Interviewer: The target is V-type ATP synthase subunit F from Bacillota.

Target sequence: MKFFVLSDKPDVYLGMRLAGMDGAVVENRTEALDKIREIVAAKEVGILLITGELMDQCEPELTAIRRDNRLPVMTRISDRSGESATKGLERYVHESLGINL

Starting minibinder sequence: DVPMLYVFVGILYDMIEDLEGAPEPEAPGIAWDIYDVLAVVIDDLGDEDLKRMLREVYDAIDNDEPPDYYIGLLKRLVDALERKADRLARS

Predicted starting complex, target first:
Amino acid sequence: MKFFVLSDKPDVYLGMRLAGMDGAVVENRTEALDKIREIVAAKEVGILLITGELMDQCEPELTAIRRDNRLPVMTRISDRSGESATKGLERYVHESLGINL
Amino acid sequence: DVPMLYVFVGILYDMIEDLEGAPEPEAPGIAWDIYDVLAVVIDDLGDEDLKRMLREVYDAIDNDEPPDYYIGLLKRLVDALERKADRLARS
Repeated sequence: MKFFVLSDKPDVYLGMRLAGMDGAVVENRTEALDKIREIVAAKEVGILLITGELMDQCEPELTAIRRDNRLPVMTRISDRSGESATKGLERYVHESLGINL
Repeated sequence: DVPMLYVFVGILYDMIEDLEGAPEPEAPGIAWDIYDVLAVVIDDLGDEDLKRMLREVYDAIDNDEPPDYYIGLLKRLVDALERKADRLARS
């Protein structure tokens, strides 16, 4: 199962990439919709994570795309999600190796 | 992938926090979004206890239970997912 983050916020993208998730930064709804349609057509992604402001800018087109396609699951994430992702990775390192970073 | 389980636990807690702060009419939609992420993650694990808890969440949202009720179920499920990740990380 593959995951992908799409955001207009470079800090969110960076945090997710540091945590090991693929993604892209886009600047506006046109770029976002083009990328979303590409991801849907490729059928390689199971969960597409989109920051809320960008997701809102993609309406009403995004609702139609989601209706017409079972996958990916498209999920709103907060601007905090990059930090939450890296803290999750730190949690893993601590539990698996017994090392505090 | 165990590292990704921890990543999603963090993201899922963020999503639940957003659900808690949402206007009540918006809560079911947000809860379904959280459910959809959990369903994908739990399907990959094949854990029967997590699947049972996921069904309880589905039923609560589908039956229009009060948001506080399925928020509680969601929190317990994400906590259980984190405990599963802990066990996998230690093995």

Designer: Every structure and binding outcome here is computed, and none is measured.

Interviewer: Changing the binder's Ile11 to Asp, Asp14 to Glu and Val40 to Asp would impair recognition of the target. True?

Designer: True, predicted recognition is severely impaired, with no reliable bound arrangement. Originally, Ile11 rests against target Met16, Val40 against target Met1 and Ile47, and Asp14 bonds to target Arg80 and Ser84. Placing two charges against nonpolar surfaces is a likely cause. The starting design remains the incumbent, the base for further edits.

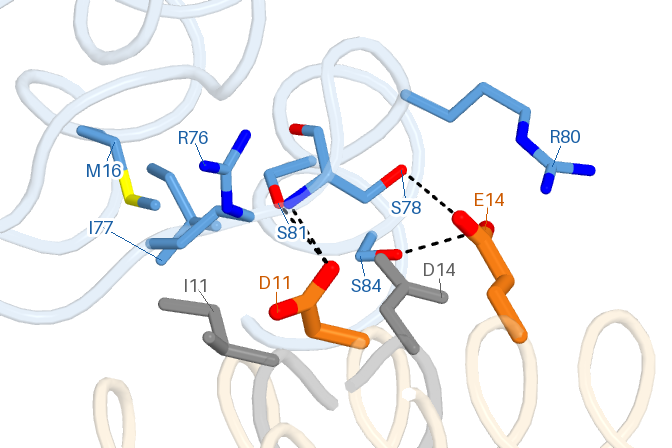
Binder Asp14 to Glu and Ile11 to Asp near target Met16, Arg80 and Ser84, with old side chains gray, new ones orange and target residues blue. Dashes in these pictures mark polar contacts in a single prediction; the description keeps to bonds found in a majority of the models.

Interviewer: Do Val2 to Leu, Asp14 to Asn and Asp36 to Tyr damage binding?

Designer: They do; predicted binding suffers. Binder positions 2 and 36 keep their target partners, Tyr92 and Val73. Asn14 still hydrogen-bonds to target Arg80 and Ser84 but cannot form the salt bridge, which may explain the decline.

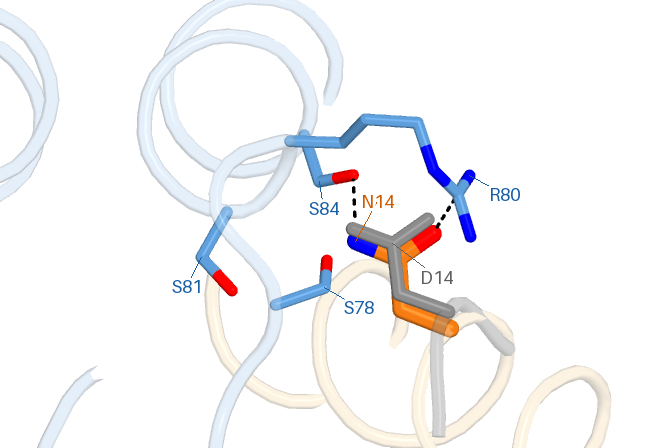
Binder Asp14 to Asn near target Arg80 and Ser84.

Interviewer: In which direction do Tyr6 to Arg, Ile11 to Gly and Ala89 to Glu push binding?

Designer: Sharply downward in the prediction, leaving no trustworthy placement. Tyr6 ordinarily lies against target Gly88, Arg91, Tyr92 and Glu95. Losing that ring and the Ile11 side chain probably strips away packing, while Glu89 could repel target Glu95.

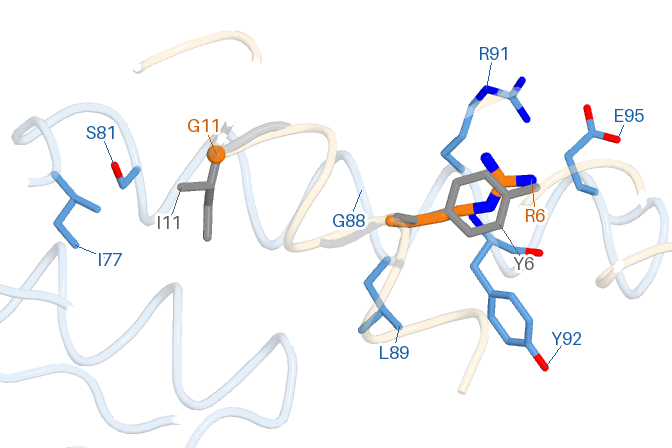
Binder Tyr6 to Arg and Ile11 to Gly, overlaid on the incumbent's pose near target Ile77, Arg91 and Tyr92.

Interviewer: Is the variant with Glu17 to Arg, Val40 to Met and Asp43 to Glu a weaker or stronger partner?

Designer: Neither, as modelled. Position 17 trades a salt bridge with target Arg80 for a like-charge encounter, while Met40 reaches additional target residues, Gly46 and Val73. Position 43 makes no lasting contact either way. The effects may be small or may cancel, and the incumbent stays.

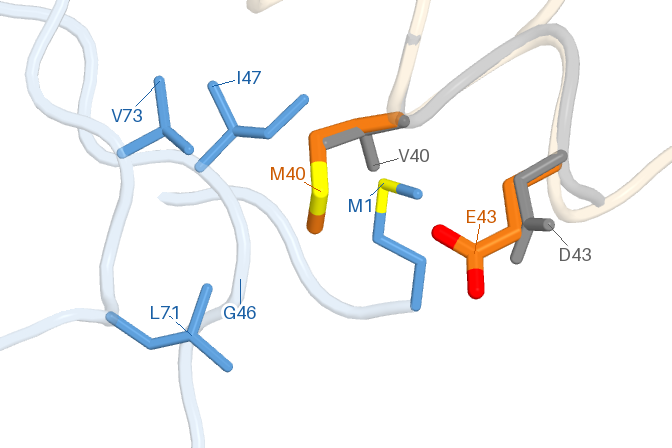
Binder Val40 to Met and Asp43 to Glu, with target Met1, Ile47 and Val73.

Interviewer: Would dropping the variant with Pro3 to Glu, Asp18 to Thr and Val40 to Asp mean missing a better binder?

Designer: No, drop it; computed binding declines steeply and no dependable complex emerges. The edits replace the proline against target Tyr92, remove an acid paired with target Arg80, and again put charge where valine meets target Ile47. Any of these could contribute.

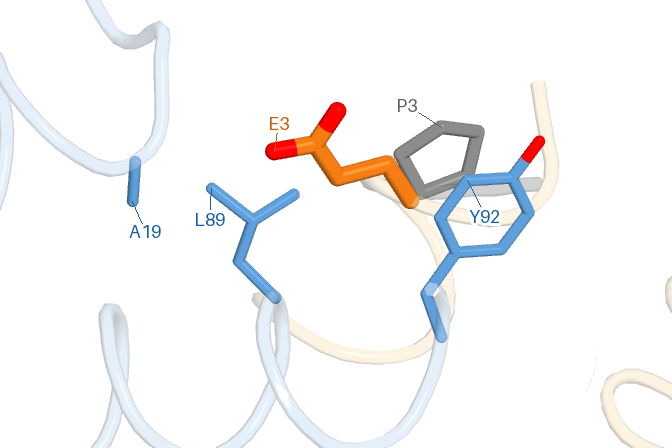
Binder Pro3 to Glu, overlaid on the incumbent's pose near target Ala19, Leu89 and Tyr92.

Interviewer: Are Met4 to Val, Asp44 to Glu and Val57 to Ile favourable together?

Designer: No, they are predicted to be unfavourable. Met4 spans target Phe3 and Met21, whereas valine reaches only Phe3. Glu44 settles against target Met1, and position 57 stays out of steady contact. Binder Ile11 and Glu17 also lose their interactions, so shortening position 4 may be only part of the cause.

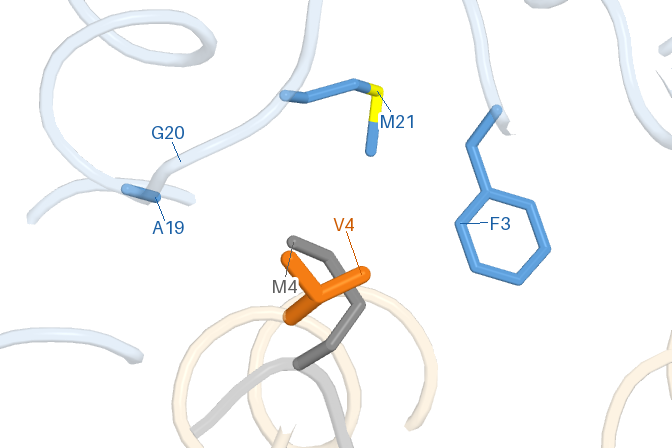
Binder Met4 to Val near target Phe3 and Met21.

Interviewer: Glu17 to Gln alone would impair recognition. True?

Designer: Not true; predicted recognition stays steady. The salt bridge to target Arg80 fades to a glancing contact, suggesting it is dispensable, perhaps because binder Asp14 and Asp18 already pair with that arginine. The edit isn't carried forward.

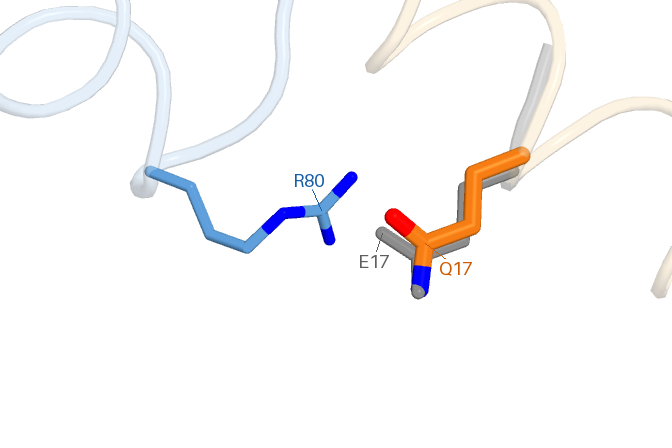
Binder Glu17 to Gln near target Arg80.

Interviewer: Assess whether Pro3 to Phe, Asp14 to Ile and Asp18 to Glu damage binding.

Designer: They do; modelled binding suffers badly. The new ring reaches target Ala19 and Leu89 as well as Tyr92. However, Ile14 only leans on target Arg80 and Ser84, and Glu18 hydrogen-bonds to target Ser78. Losing both salt bridges to Arg80 plausibly outweighs the added packing.

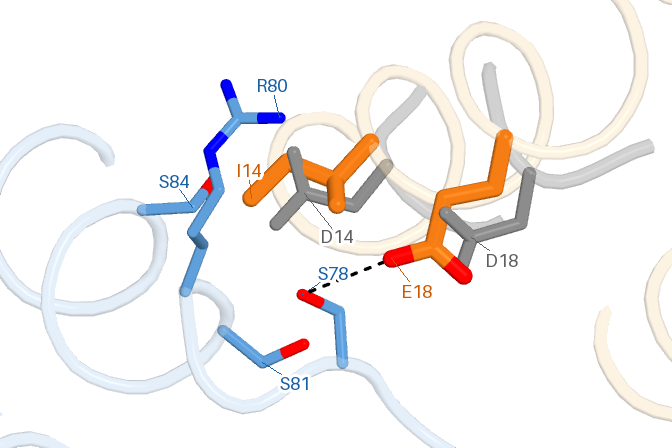
Binder Asp14 to Ile and Asp18 to Glu near target Ser78, Arg80 and Ser84.

Interviewer: Which way does Ile11 to Phe push binding?

Designer: Downward, by the prediction. This first-helix position keeps target Met16 and adds Leu49, Ser81, Ser84 and Ala85. The contacts don't explain the decline, though the rigid ring may fit awkwardly.

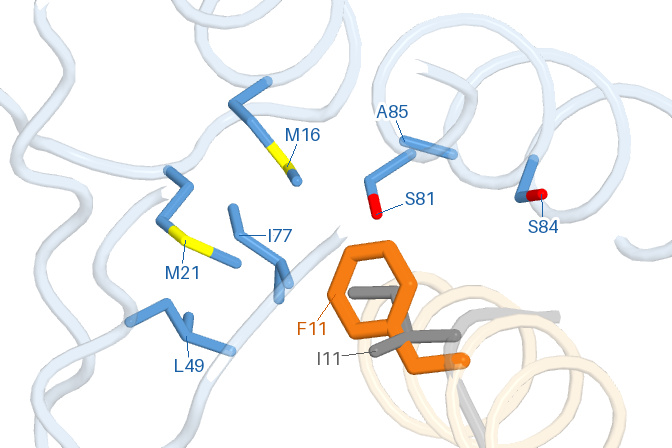
Binder Ile11 to Phe near target Met16, Leu49 and Ser84.

Interviewer: Is the Phe8 to Val variant a weaker or stronger partner?

Designer: Stronger, the prediction suggests, and it becomes the incumbent. Phe8, in the first helix, touches target Phe3, Met21 and Ile47. Valine keeps only Phe3, while binder Val7 gains target Leu89. A smaller side chain may let the helix seat more comfortably.

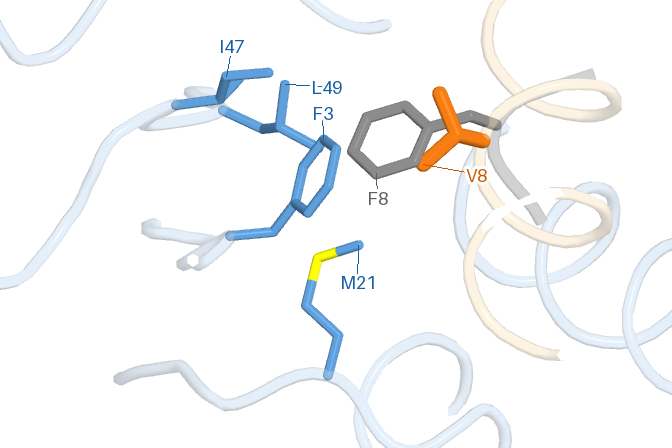
Binder Phe8 to Val near target Phe3, Met21 and Ile47.

Interviewer: If I drop the variant adding Tyr6 to Trp, Asp18 to Glu and Asp44 to Thr, do I miss a better binder?

Designer: No; predicted binding declines. Glu18 preserves the bridge to target Arg80, but Trp6 loses target Gly88 and Thr44 only grazes target Met1, which Asp44 contacts in the incumbent. Binder Asp86 also loses its bridge to target Arg91. These losses may add up.

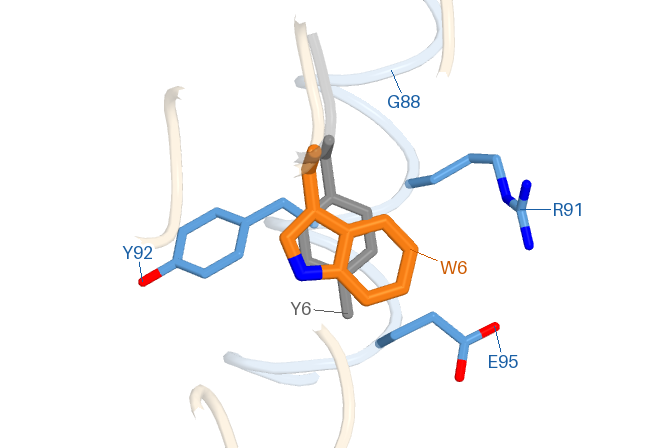
Binder Tyr6 to Trp near target Gly88, Arg91 and Tyr92.

Interviewer: Is combining Pro3 to Gly, Val37 to Ser and Asp44 to His favourable?

Designer: No, strongly unfavourable as computed. Gly3 scarcely reaches target Tyr92, Ser37 replaces packing against target Thr75 with a hydrogen bond, and His44 keeps target Met1. Reduced nonpolar contact could be responsible, and glycine may loosen the helix.

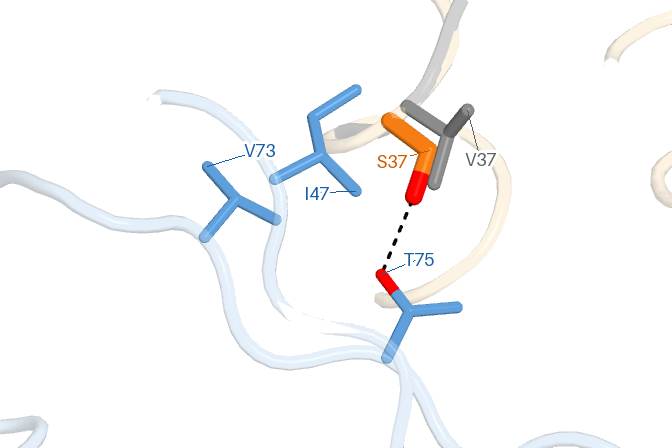
Binder Val37 to Ser near target Ile47, Val73 and Thr75.

Interviewer: Gly10 to Lys, Val37 to Ala and Arg90 to His would impair recognition. True?

Designer: Not true; predicted recognition improves, and all three join Val8 in the incumbent. Where glycine merely brushes target Ser84, Lys10 lies along Ser84, Lys87 and Gly88. Ala37 eases away from target Thr75, while binder Val40 and Val41 gain target Val73 and Phe3, respectively. Position 90 swaps its salt bridge with target Glu95 for a hydrogen bond and packing. No single edit can take the credit.

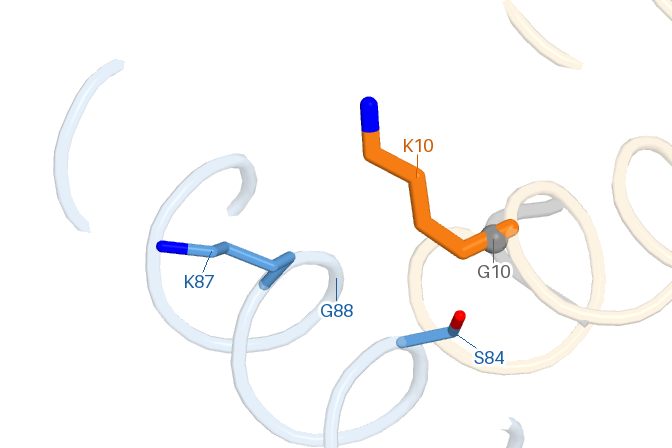
Binder Gly10 to Lys near target Ser84, Lys87 and Gly88.

Interviewer: Do Asp86 to Lys, Ala89 to His and His90 to Lys damage binding?

Designer: They don't; computed binding is stable, and the incumbent stays. In the fourth helix, Lys86 faces target Arg91 with like charge instead of a salt bridge, and Lys90 lets go of target Glu95. His89 may compensate by hydrogen-bonding to target Ser96 and the backbone of Tyr92, where alanine offers little.

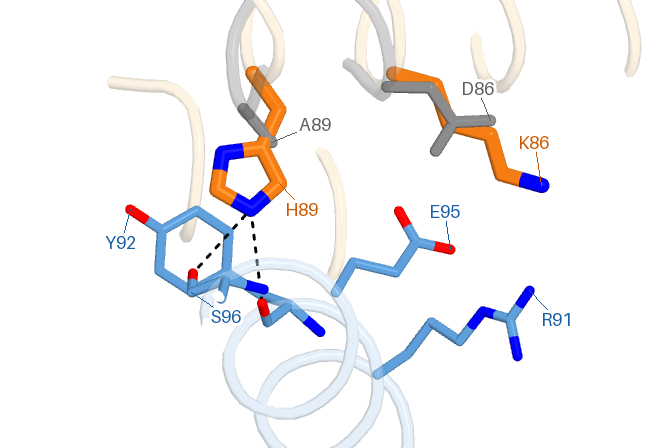
Binder Ala89 to His and Asp86 to Lys near target Arg91, Tyr92 and Ser96.

Interviewer: Where do Tyr6 to Leu, Val7 to Ile and Lys10 to Glu push binding?

Designer: Far downward, as modelled. Leu6 loses target Gly88 and Glu95, although Ile7 picks up Gly88 and Glu10 forms salt bridges with target Lys87 and Arg91. Losing the tyrosine is one plausible cause; the new charge pairs don't rescue the variant.

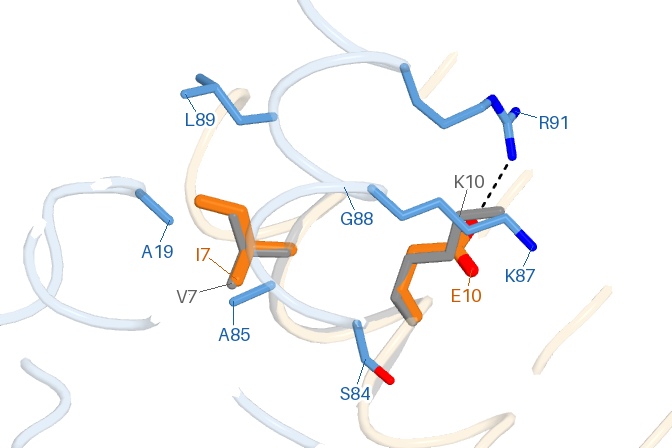
Binder Val7 to Ile and Lys10 to Glu near target Ala19, Lys87 and Arg91.

Interviewer: Do Val8 to Ile, Arg83 to Glu and Asp86 to Leu make a weaker or stronger partner?

Designer: Apparently neither in the prediction, so they aren't kept. Ile8 still meets target Phe3, and position 83 has no steady partner before or after. Leu86 touches target Glu95 but gives up both the attraction to target Arg91 and the repulsion from Glu95, possibly an even trade.

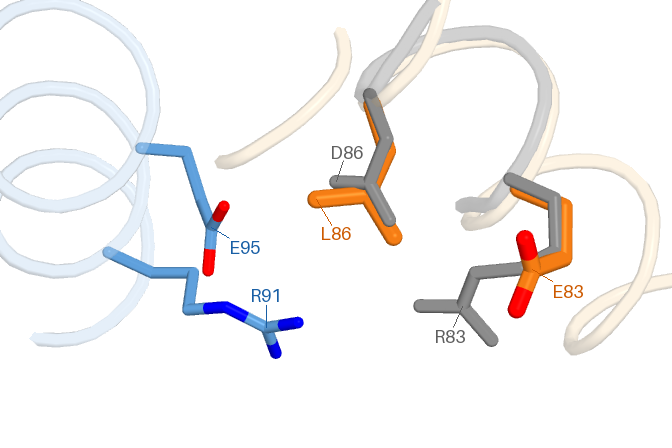
Binder Asp86 to Leu and Arg83 to Glu, with target Arg91 and Glu95.

Interviewer: Would skipping the variant with Pro3 to Phe, Met4 to Trp and Asp14 to Asn cost me a better binder?

Designer: No; expected binding falls greatly, with no credible docked structure. Two large rings may crowd the surface around target Tyr92, Phe3 and Met21, while Asn14 removes a charge that pairs with target Arg80.

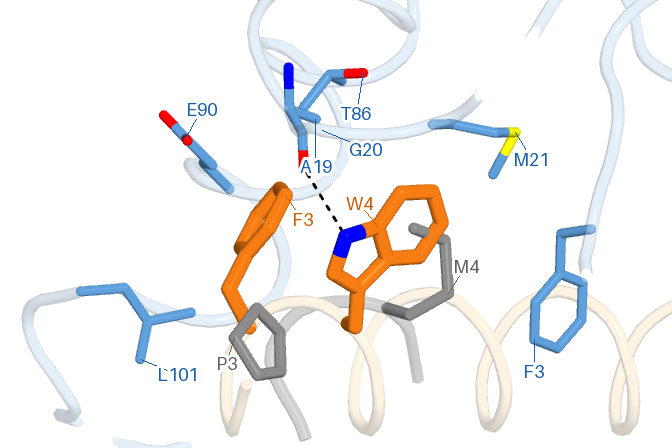
Binder Met4 to Trp and Pro3 to Phe, with target Phe3, Ala19 and Met21.

Interviewer: Is Ala37 to Tyr a favourable change?

Designer: No, it is predicted to be very unfavourable. Alanine only skims target Ile47, Val73 and Thr75. Tyrosine extends to target Phe3, Ile47 and Leu49, and binder Val41 loses its contact with Phe3. The ring probably disturbs the seating of the second helix.

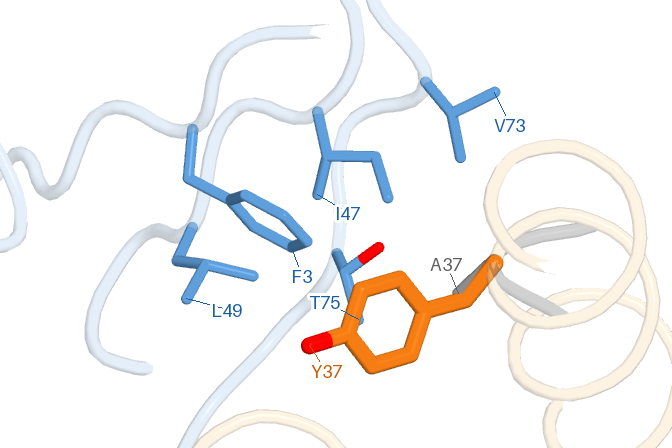
Binder Ala37 to Tyr near target Phe3, Ile47 and Leu49.

Interviewer: Which design comes out best overall?

Designer: The incumbent carrying Phe8 to Val, Gly10 to Lys, Val37 to Ala and Arg90 to His. It is predicted to bind far better than the start, with a confidently modelled interface.

Final sequence: DVPMLYVVVKILYDMIEDLEGAPEPEAPGIAWDIYDALAVVIDDLGDEDLKRMLREVYDAIDNDEPPDYYIGLLKRLVDALERKADRLAHS

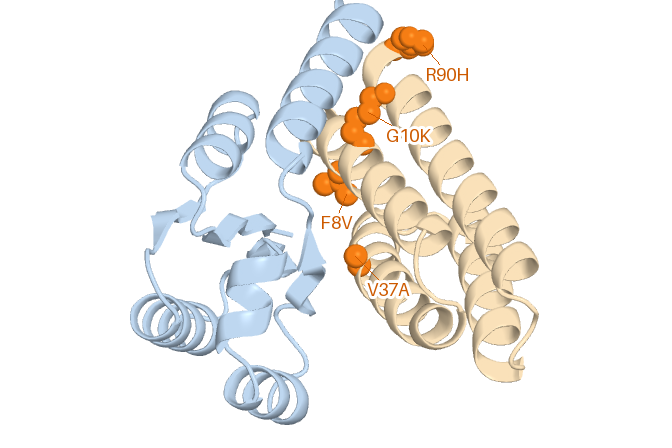
The final complex, with the target pale blue, the binder pale orange and side chains that differ from the start as orange spheres.

Interviewer: What does this target want from a binder?

Designer: The predictions favour moderately sized nonpolar side chains along the binder's first helix: Met4, Val7, Val8 and Ile11 against target Phe3, Met16, Ala19 and Met21. They favour keeping Pro3 and Tyr6 against target Tyr92, and Asp14 and Asp18 beside target Arg80, though that evidence comes from combined edits. In the second helix, they favour a small residue at 37 and a nonpolar one at 40.

Binder Lys10 and His90 add contacts, but are supported only together with Ala37. Positions 17 and 86 appear more tolerant. The predictions argue against aromatic bulk at binder positions 8, 11 and 37 and, less directly, against acids at 11 or 40 and neutral residues at 14. A comfortable fit appears to matter more here than touching additional target residues.